# A nanobody against 8-oxo-dGTP diphosphatase

The target is an 8-oxo-dGTP diphosphatase from Novosphingobium, a type of enzyme that breaks down oxidized nucleotides before they enter DNA. The binding site lies across its β-strands and the neighboring helices and loops. All structures and outcomes described here are computational predictions for that interface, not measurements.

Target sequence: MILPVVAVALLREDGHILMQRRPEGKQHGGLWEFPGGKIDPGEGPIEAALREMDEELGVGLEARALMPVSFAHSDEVHSDERHRVLLLLYMARAWSGDPVAREGQQFAWVAPDALPDLDMPPLDIPLVRDLLRWIGAGATQGK

Starting nanobody sequence: QVQLQESGGGLVQAGGSLRLSCAASGNTFSTYVMGWYRQAPGKEREFVAAIAVSGSTAYADSVKGRFTISRDNAKNTVYLQMNSLKPEDTAVYYCASIFYGYWGQGTQVTVSS

This is the structural model for those sequences.
Amino acid sequence: MILPVVAVALLREDGHILMQRRPEGKQHGGLWEFPGGKIDPGEGPIEAALREMDEELGVGLEARALMPVSFAHSDEVHSDERHRVLLLLYMARAWSGDPVAREGQQFAWVAPDALPDLDMPPLDIPLVRDLLRWIGAGATQGK
Amino acid sequence: QVQLQESGGGLVQAGGSLRLSCAASGNTFSTYVMGWYRQAPGKEREFVAAIAVSGSTAYADSVKGRFTISRDNAKNTVYLQMNSLKPEDTAVYYCASIFYGYWGQGTQVTVSS
């Protein structure tokens, strides 16, 4: 069985995206990633995204604020047989509360143009590319 | 609200092929990533394949190389081409709106040995 893992790109009004960096010595330590986590038993993907943003950052999201961006699959990376992962990226432009690092991570607001320069886990790399495509399409609409 | 309608299921001999279709109606975001799940009798529903509006795909190991997911964005329709079918592929196949957790009514696929 493959369980989706959820992540959220928090897009600030100035266009910056929140990225987080796990402490050295943890899985993906020292790498920058979108905040998120595993879906709990009995939980849907939207509910998991809302819960993870509160747990990791103290950010309150509502379901209607989440927009789908893209996904990446761990089959191409280093997943073991039991942890086949489908990483789902949402984006949000509205939330309550100011982010606070609640799990010992660092975080930074990163300009879209600087995202590709971050050292990231393999699954996050294609998600950044797709996010930038999504943002660029909106910017060119001239609204 | 998304509405999902599957078609193309049926009875086929092992080694055969079927093509499933899923017509979707709803807002753009609810169909942004579509996919297929399946449920065999007495088992949990399992992921089969997903496809984004961009064309990016993912597959479960059990179907990789045999099944192909595709979509026609103009028709808002998703397809699952199933080749080299095995009796173990027997299940109800559900079209899904992956990011929102919505499913269709399902279509039965039966693979006889």
């Amino acid at each position: 069985m493959i369980l989706p893992v959820v992540a959220v790109a928090l897009l600030r009004e100035d266009g910056h995206i929140l990225m987080q960096r796990r402490p050295e010595g943890k899985q993906h330590g020292g790498l920058w990633e979108f905040p998120g986590g595993k879906i709990d038993p009995g939980e849907g993907p939207i509910e998991a995204a809302l819960r993870e943003m509160d747990e990791e950052l103290g950010v309150g999201l509502e379901a209607r604020a989440l927009m789908p961006v893209s996904f990446a699959h761990s089959d191409e990376v280093h997943s073991d047989e039991r942890h086949r992962v489908l990483l789902l990226l949402y984006m949000a432009r509205a939330w309550s509360g100011d982010p606070v690092a609640r799990e010992g991570q660092q975080f930074a607001w990163v300009a879209p143009d600087a995202l590709p320069d971050l050292d990231m886990p393999p699954l996050d790399i294609p998600l950044v590319r797709d996010l930038l495509r999504w943002i660029g399409a909106g910017a060119t609409q001239g609204k | 609200q998304v509405q999902l309608q599957e078609s193309g299921g049926g009875l086929v001999q092992a080694g055969g092929s079927l093509r499933l279709s899923c017509a979707a109606s709803g807002n753009t975001f609810s169909t942004y990533v579509m996919g297929w799940y399946r449920q065999a009798p007495g088992k949990e529903r399992e992921f089969v394949a997903a496809i984004a509006v961009s064309g990016s795909t993912a597959y479960a190991d059990s179907v990789k190389g045999r099944f192909t997911i595709s979509r026609d964005n103009a028709k808002n329709t998703v397809y699952l081409q199933m080749n080299s079918l095995k009796p173990e592929d027997t299940a109800v196949y559900y079209c899904a709106s992956i990011f929102y957790g919505y499913w269709g009514q399902g279509t039965q696929v039966t693979v006889s040995s």

Residues are numbered sequentially along each chain, rather than by an antibody convention. The target's strands present a largely nonpolar surface that includes P68, F71, L86, L88 and Y90, with charged residues such as D75, E76, R84 and D130 nearby. The nanobody's CDR1 loop lies by P68, its CDR2 by F71, and its CDR3 over L88 and Y90. Each trial modifies the current lead, the best design so far, and is judged against it.

## The nonpolar strands and the loops that cover them

Trial 1 makes the replacement F99Y, and the prediction is that it binds the target far worse. In CDR3, F99 rests against the target's P68, S70, L88, L89 and Y90, while its backbone hydrogen-bonds to Y90. Tyrosine adds only a hydroxyl, yet the variant cannot be placed reliably. The site may lack room or a partner for that group. The starting design remains the current lead.

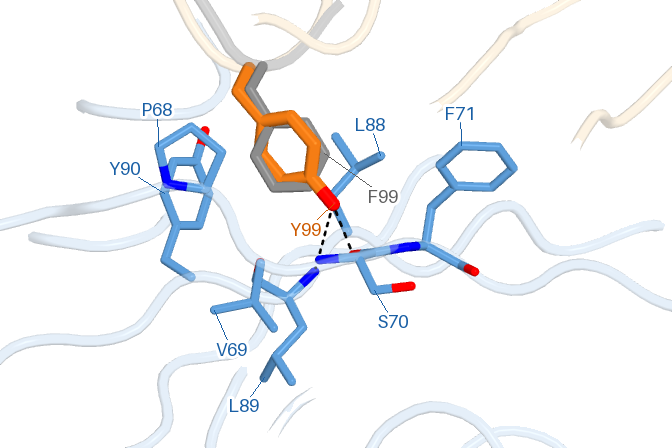
F99Y beside target P68, S70, L88 and Y90, with the old side chain gray, the new one orange and target residues blue. Here and below, any dashes link polar atoms that lie close in one sampled model; some don't hold up in repeat predictions, and the text doesn't count them.

If A52I+I98R were made, as in trial 2, binding would be expected to suffer severely. A52 in CDR2 only grazes the target's F71, whereas I98 in CDR3 sits against its L88. No dependable complex emerges. Putting a charge against leucine is plausibly costly, but the added bulk at position 52 could also contribute. Neither replacement is kept.

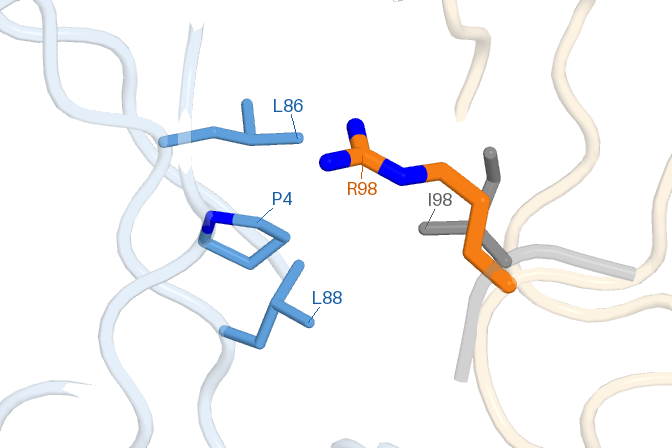
I98R near target P4, L86 and L88, with the variant superimposed on the earlier design's pose.

For Y32R, trial 3, the predicted outcome is little change in affinity. Y32 in CDR1 leans on the target's P68 and hydrogen-bonds to its W134. Arginine keeps the contact with P68 and bonds to that residue's backbone instead, so one polar interaction may simply stand in for another. The binder's K64 also comes near the like-charged target R84. The current lead keeps Y32.

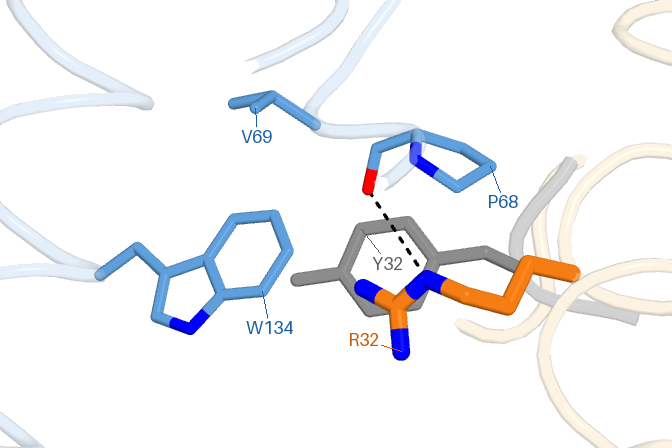
Y32R with target P68, V69 and W134.

In trial 4, F29I+Y100L has much lower predicted affinity than the current lead. F29 in CDR1 covers the target's M67, P68 and W134, and Y100 in CDR3 also meets P68. With both rings removed, the binding arrangement becomes uncertain. Aromatic faces stack well against proline, which may explain the loss, although the two effects cannot be separated. Both replacements are dropped.

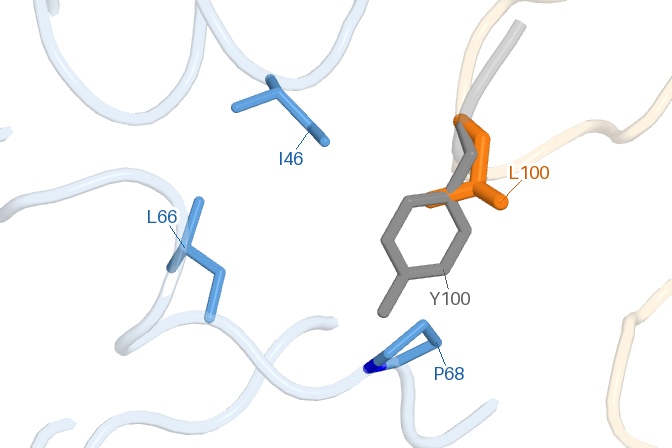
Y100L with target I46, L66 and P68.

The F99L variant of trial 5 is predicted to bind the target far worse, and is discarded. Leucine is nonpolar but smaller than phenylalanine and not flat, and no reliable placement is found. Together with F99Y, this suggests that the surface around target L88 and Y90 selects for shape as well as hydrophobicity.

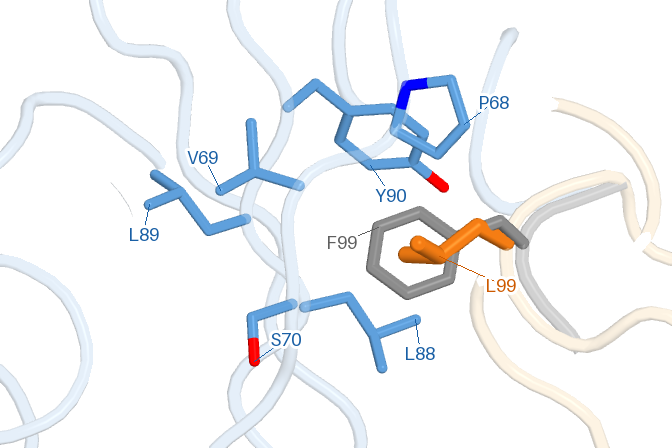
F99L with target P68, S70, L88 and Y90.

In trial 6, A52V+Y100L seems to hurt predicted binding. V52 makes fuller contact with the target's F71, but L100 leaves P68 and only brushes target P45 and I46. The binder's F29 picks up target I46 and Y90. These gains may fail to repay the lost ring against P68, though Y100L is not tested alone. The current lead stands.

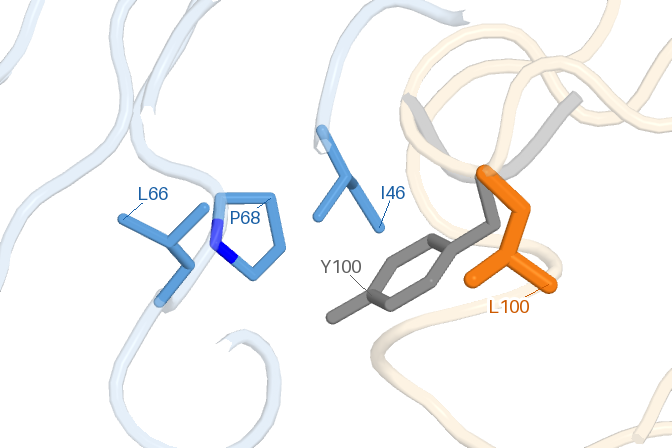
Y100L with target I46, L66 and P68.

## Target S70, F71 and the surrounding contacts

Trial 7 introduces S54D+S56K in CDR2, and the prediction is that it binds the target far better. S56 only skims the target's F71. The longer K56 hydrogen-bonds to target S70 and the F71 backbone, and forms a salt bridge with target D130. Lysine suits such a place because its flexible chain can deliver a positive charge to a cluster of oxygen atoms. Position 54 has no persistent contact before or after, so K56 is the likelier cause, though the pair is tested together.

Nearby, the binder's A58 and the Y59 backbone engage target E76, and the D61 backbone bonds to target D75. The binder's Y32 releases P68 and W134, and its K64 loses a salt bridge to D75. This variant becomes the current lead.

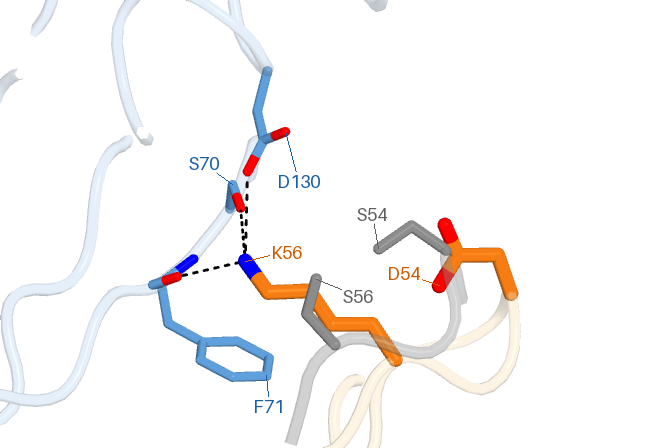
S54D+S56K with target S70, F71 and D130.

If A52M+K56N were made, as in trial 8, predicted binding would be badly compromised. M52 extends the contact at target F71 to S70, but the shorter, neutral N56 retains none of lysine's bonds. The binder's A58 and Y59 also lose target E76. This supports the inference that position 56 needs reach and positive charge. The pair is not adopted.

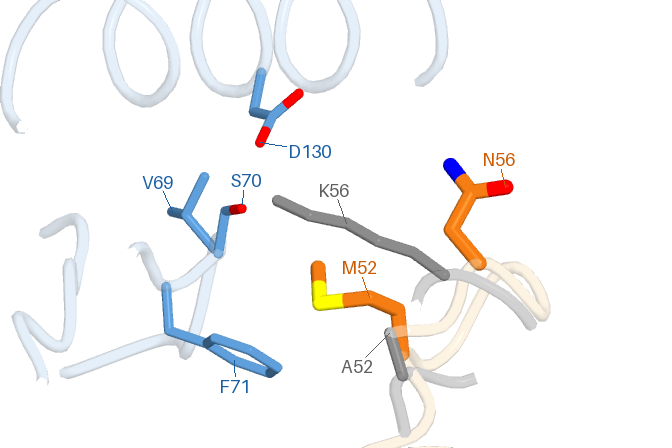
A52M+K56N with target V69, S70, F71 and D130.

For A58N+F99D, trial 9, the predicted outcome is a large loss of affinity, with no trustworthy complex. A58 in CDR2 lies against target F71 and E76, where asparagine may be crowded. Aspartate at 99 replaces a ring with a charge on a mostly nonpolar surface, where shedding water is expensive. Either could contribute, and both are dropped.

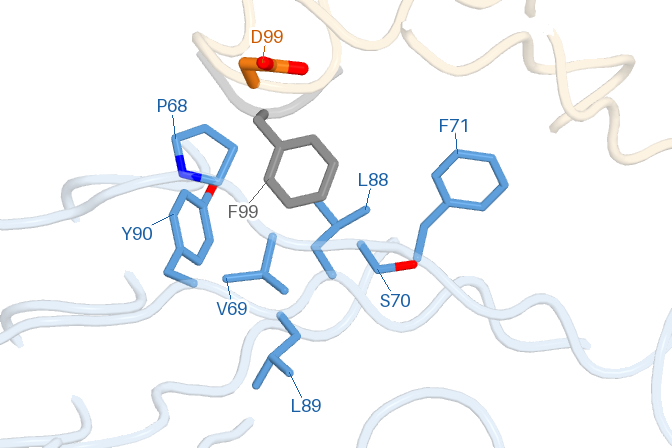
F99D near target P68, F71, L88 and Y90, with the variant overlaid on the earlier design's pose.

In trial 10, V53I has higher predicted affinity than the current lead. Neither valine nor isoleucine at this CDR2 position holds a lasting contact with the target. Elsewhere, the binder's F29 regains target M67 and its Y32 regains P68, while A52 eases away from F71. A small adjustment of the loops is possible, but the contacts do not directly explain the gain. V53I is carried forward.

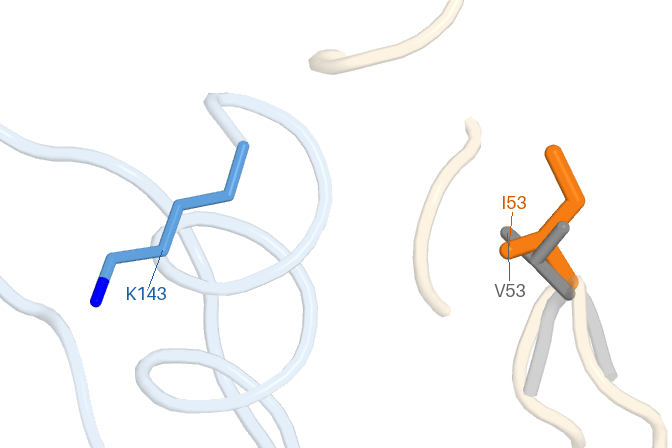
V53I with target K143.

## The strand surface and its acidic border

The Y32S+F99W variant of trial 11 is predicted to bind the target far worse. S32 gives up the contact with target P68, while W99 keeps phenylalanine's partners and its backbone bond. In CDR2, however, A50 loses target F71, A58 loses E76, and D54 loses a salt bridge that it makes to target R133 in the current lead. The larger ring may shift the whole nanobody. Neither replacement is kept.

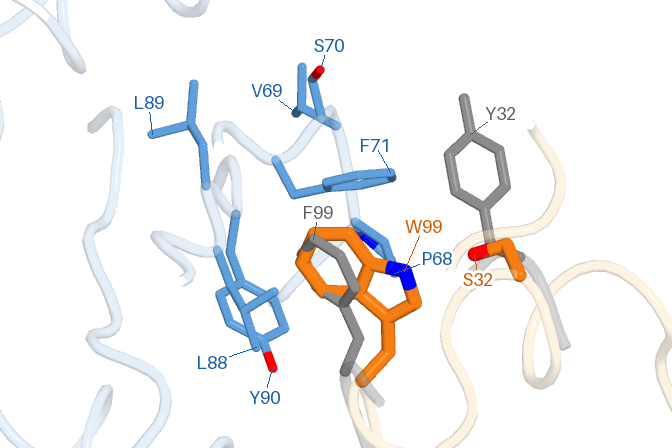
Y32S+F99W with target P68, S70, F71, L88 and Y90.

In trial 12, A50M+F99I seems to hurt predicted binding greatly, and leaves the complex poorly defined. A50 in CDR2 already touches target F71, so methionine may not fit. Branched isoleucine, like leucine, probably cannot reproduce the flat face of F99. The blame cannot be divided, and the current lead is unchanged.

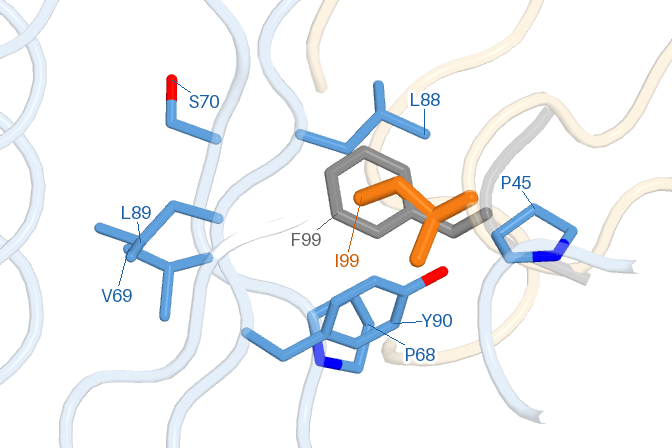
F99I with target P68, S70, L88 and Y90.

Trial 13 combines A52R+I98Q, and the prediction is that it binds the target far worse. A large cation replaces the alanine at the edge of target F71, and a polar amide replaces the isoleucine lying on target L86 and L88. The variant has no credible placement and is set aside. As in trial 2, a polar residue facing the leucines is a reasonable but unisolated suspect.

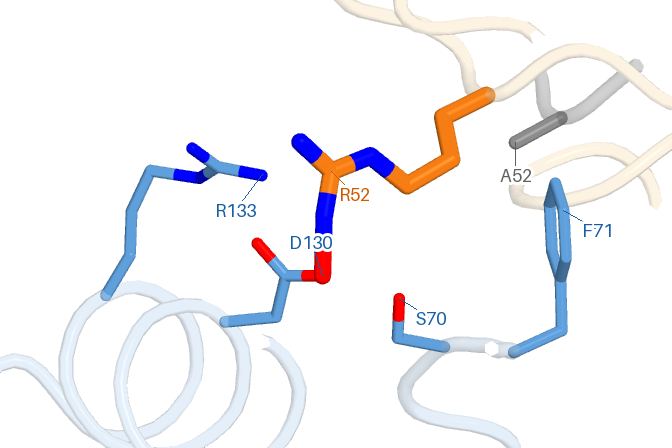
A52R with target S70, F71, D130 and R133.

If I51N+Y59E were made in CDR2, as in trial 14, binding would be expected to weaken. Position 51 has only glancing contact with target F71 either way. E59 loses the backbone hydrogen bond to target E76 and merely brushes H73, while the binder's A58 and K64 lose their hold on the D75–E76 region. Repulsion from these acids is plausible, though N51 might also unsettle the loop. Both are dropped.

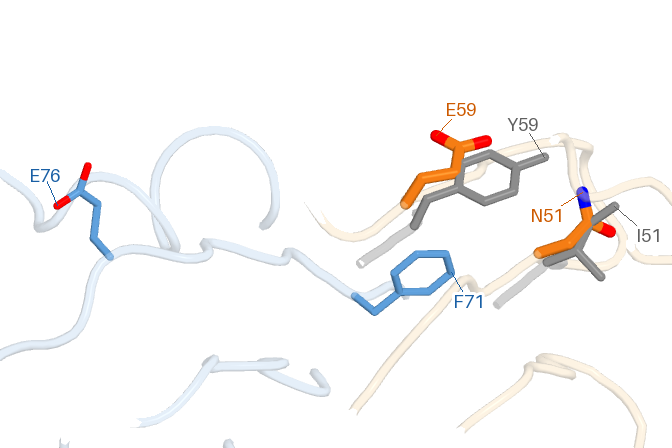
I51N+Y59E with target F71 and E76.

## The contacts around target S70

For F99W alone, trial 15, the predicted outcome is a large loss of affinity. Tryptophan keeps most of phenylalanine's neighbors, trading target L89 for V69. Yet the binder's D54 again loses target R133, and A58 and Y59 lose E76. F99W therefore suffices to account for a loss like that in trial 11, perhaps because its bulk pries CDR2 away. F99 stays.

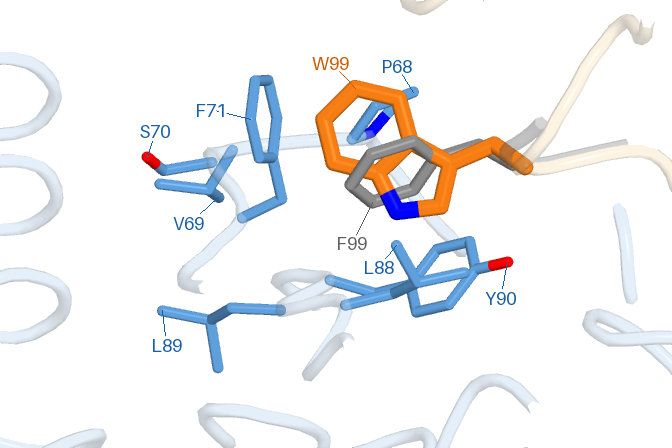
F99W with target P68, V69, S70, L88 and Y90.

In trial 16, A52R has lower predicted affinity than the current lead. Arginine gains a hydrogen bond to target S70 and a salt bridge with D130, but the binder's K56 already uses these partners, so the two cations may compete. Other contacts shuffle: binder D61 gains target R84, while F47 loses H73 and D54 loses R133. The loss is milder than in trial 13, which implicates I98Q there. A52R is not retained.

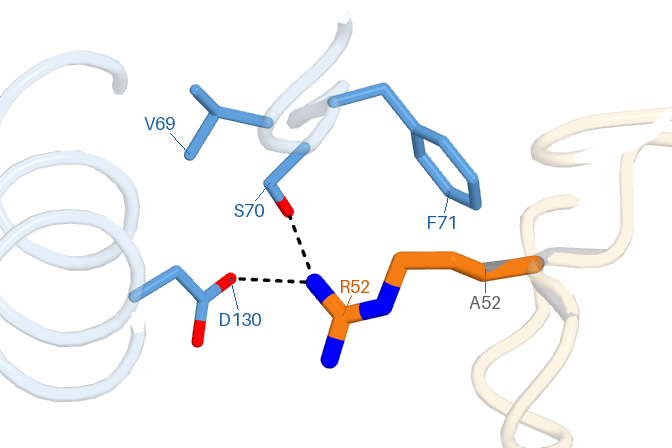
A52R with target V69, S70, F71 and D130.

The F29E+A52M variant of trial 17 is predicted to bind the target better. E29 abandons the contacts with target M67 and P68, while M52 settles against S70 and F71. The binder's Y32 gains contact with target V69 and a hydrogen bond to its backbone, although D54 loses R133. Flexible, uncharged methionine may fill the space beside K56 without competing with it, but neither replacement is isolated. Since M52 also appears in trial 8, that loss now points more clearly to K56N. This variant becomes the current lead.

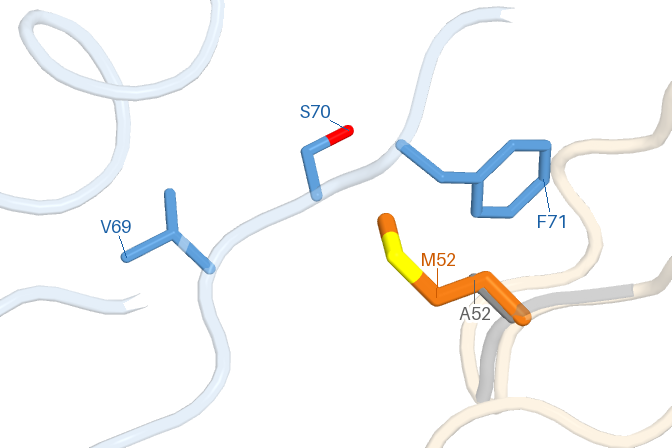
A52M with target V69, S70 and F71.

In trial 18, F99Q seems to hurt predicted binding greatly. Glutamine still touches target P68, L88 and Y90 and adds a hydrogen bond to the L89 backbone, but it loses S70 and F71. The neighboring binder residue I98 also loses target L86. A new hydrogen bond apparently cannot replace the ring's nonpolar coverage, and F99 is kept.

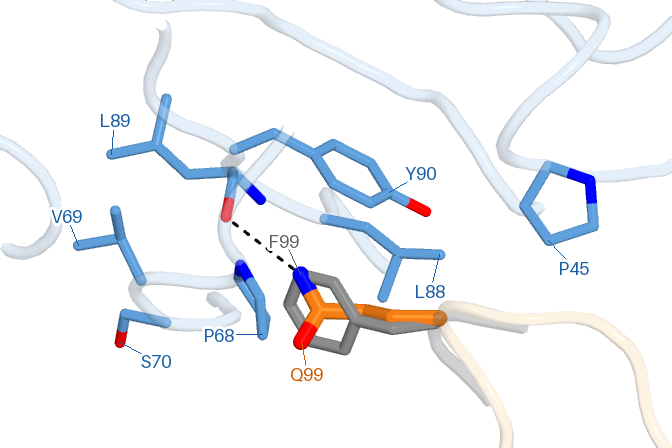
F99Q with target P68, S70, L88, L89 and Y90.

## The assembled interface

The best design overall is that of trial 17, carrying F29E+A52M+V53I+S54D+S56K. Its interface is modelled with confidence, and it is predicted to bind far better than the starting nanobody.

Final sequence: QVQLQESGGGLVQAGGSLRLSCAASGNTESTYVMGWYRQAPGKEREFVAAIMIDGKTAYADSVKGRFTISRDNAKNTVYLQMNSLKPEDTAVYYCASIFYGYWGQGTQVTVSS

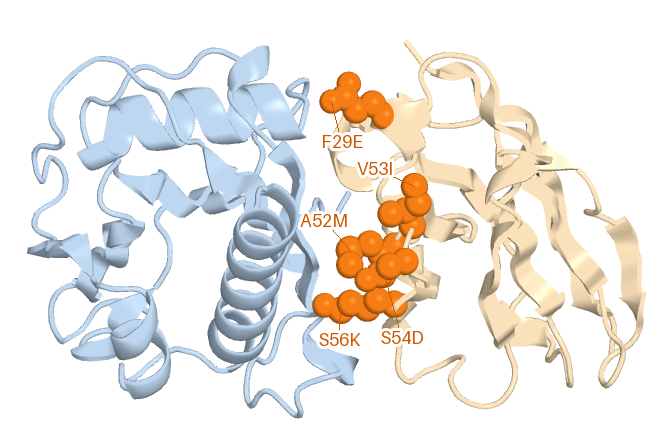
The whole final complex, with the target pale blue, the binder pale orange and the side chains that differ from the start as orange spheres.

The predictions favor a nonpolar center built on phenylalanine at binder position 99, against target P68, L88 and Y90. Every alternative tried there, whether larger, smaller or more polar, gives a far worse design. Beside it, they favor keeping the nonpolar I98 on target L86 and L88 and the aromatic Y100 on P68, although this evidence comes from paired replacements.

Around target S70 and F71, the predictions favor a long, positive side chain at binder position 56 that can reach D130, with flexible, uncharged methionine at 52. Alanines at 50 and 58 fit against F71, and larger residues there have no support. I53 helps for reasons that remain unclear, position 32 accepts tyrosine or arginine in the starting design, and the ring at 29 is dispensable in the final one.

The changes to avoid are polar groups facing the target's leucines, a second cation at binder position 52, and probably an acid at 59 near target D75 and E76. A new local bond is worth little if the rest of the interface loosens to accommodate it.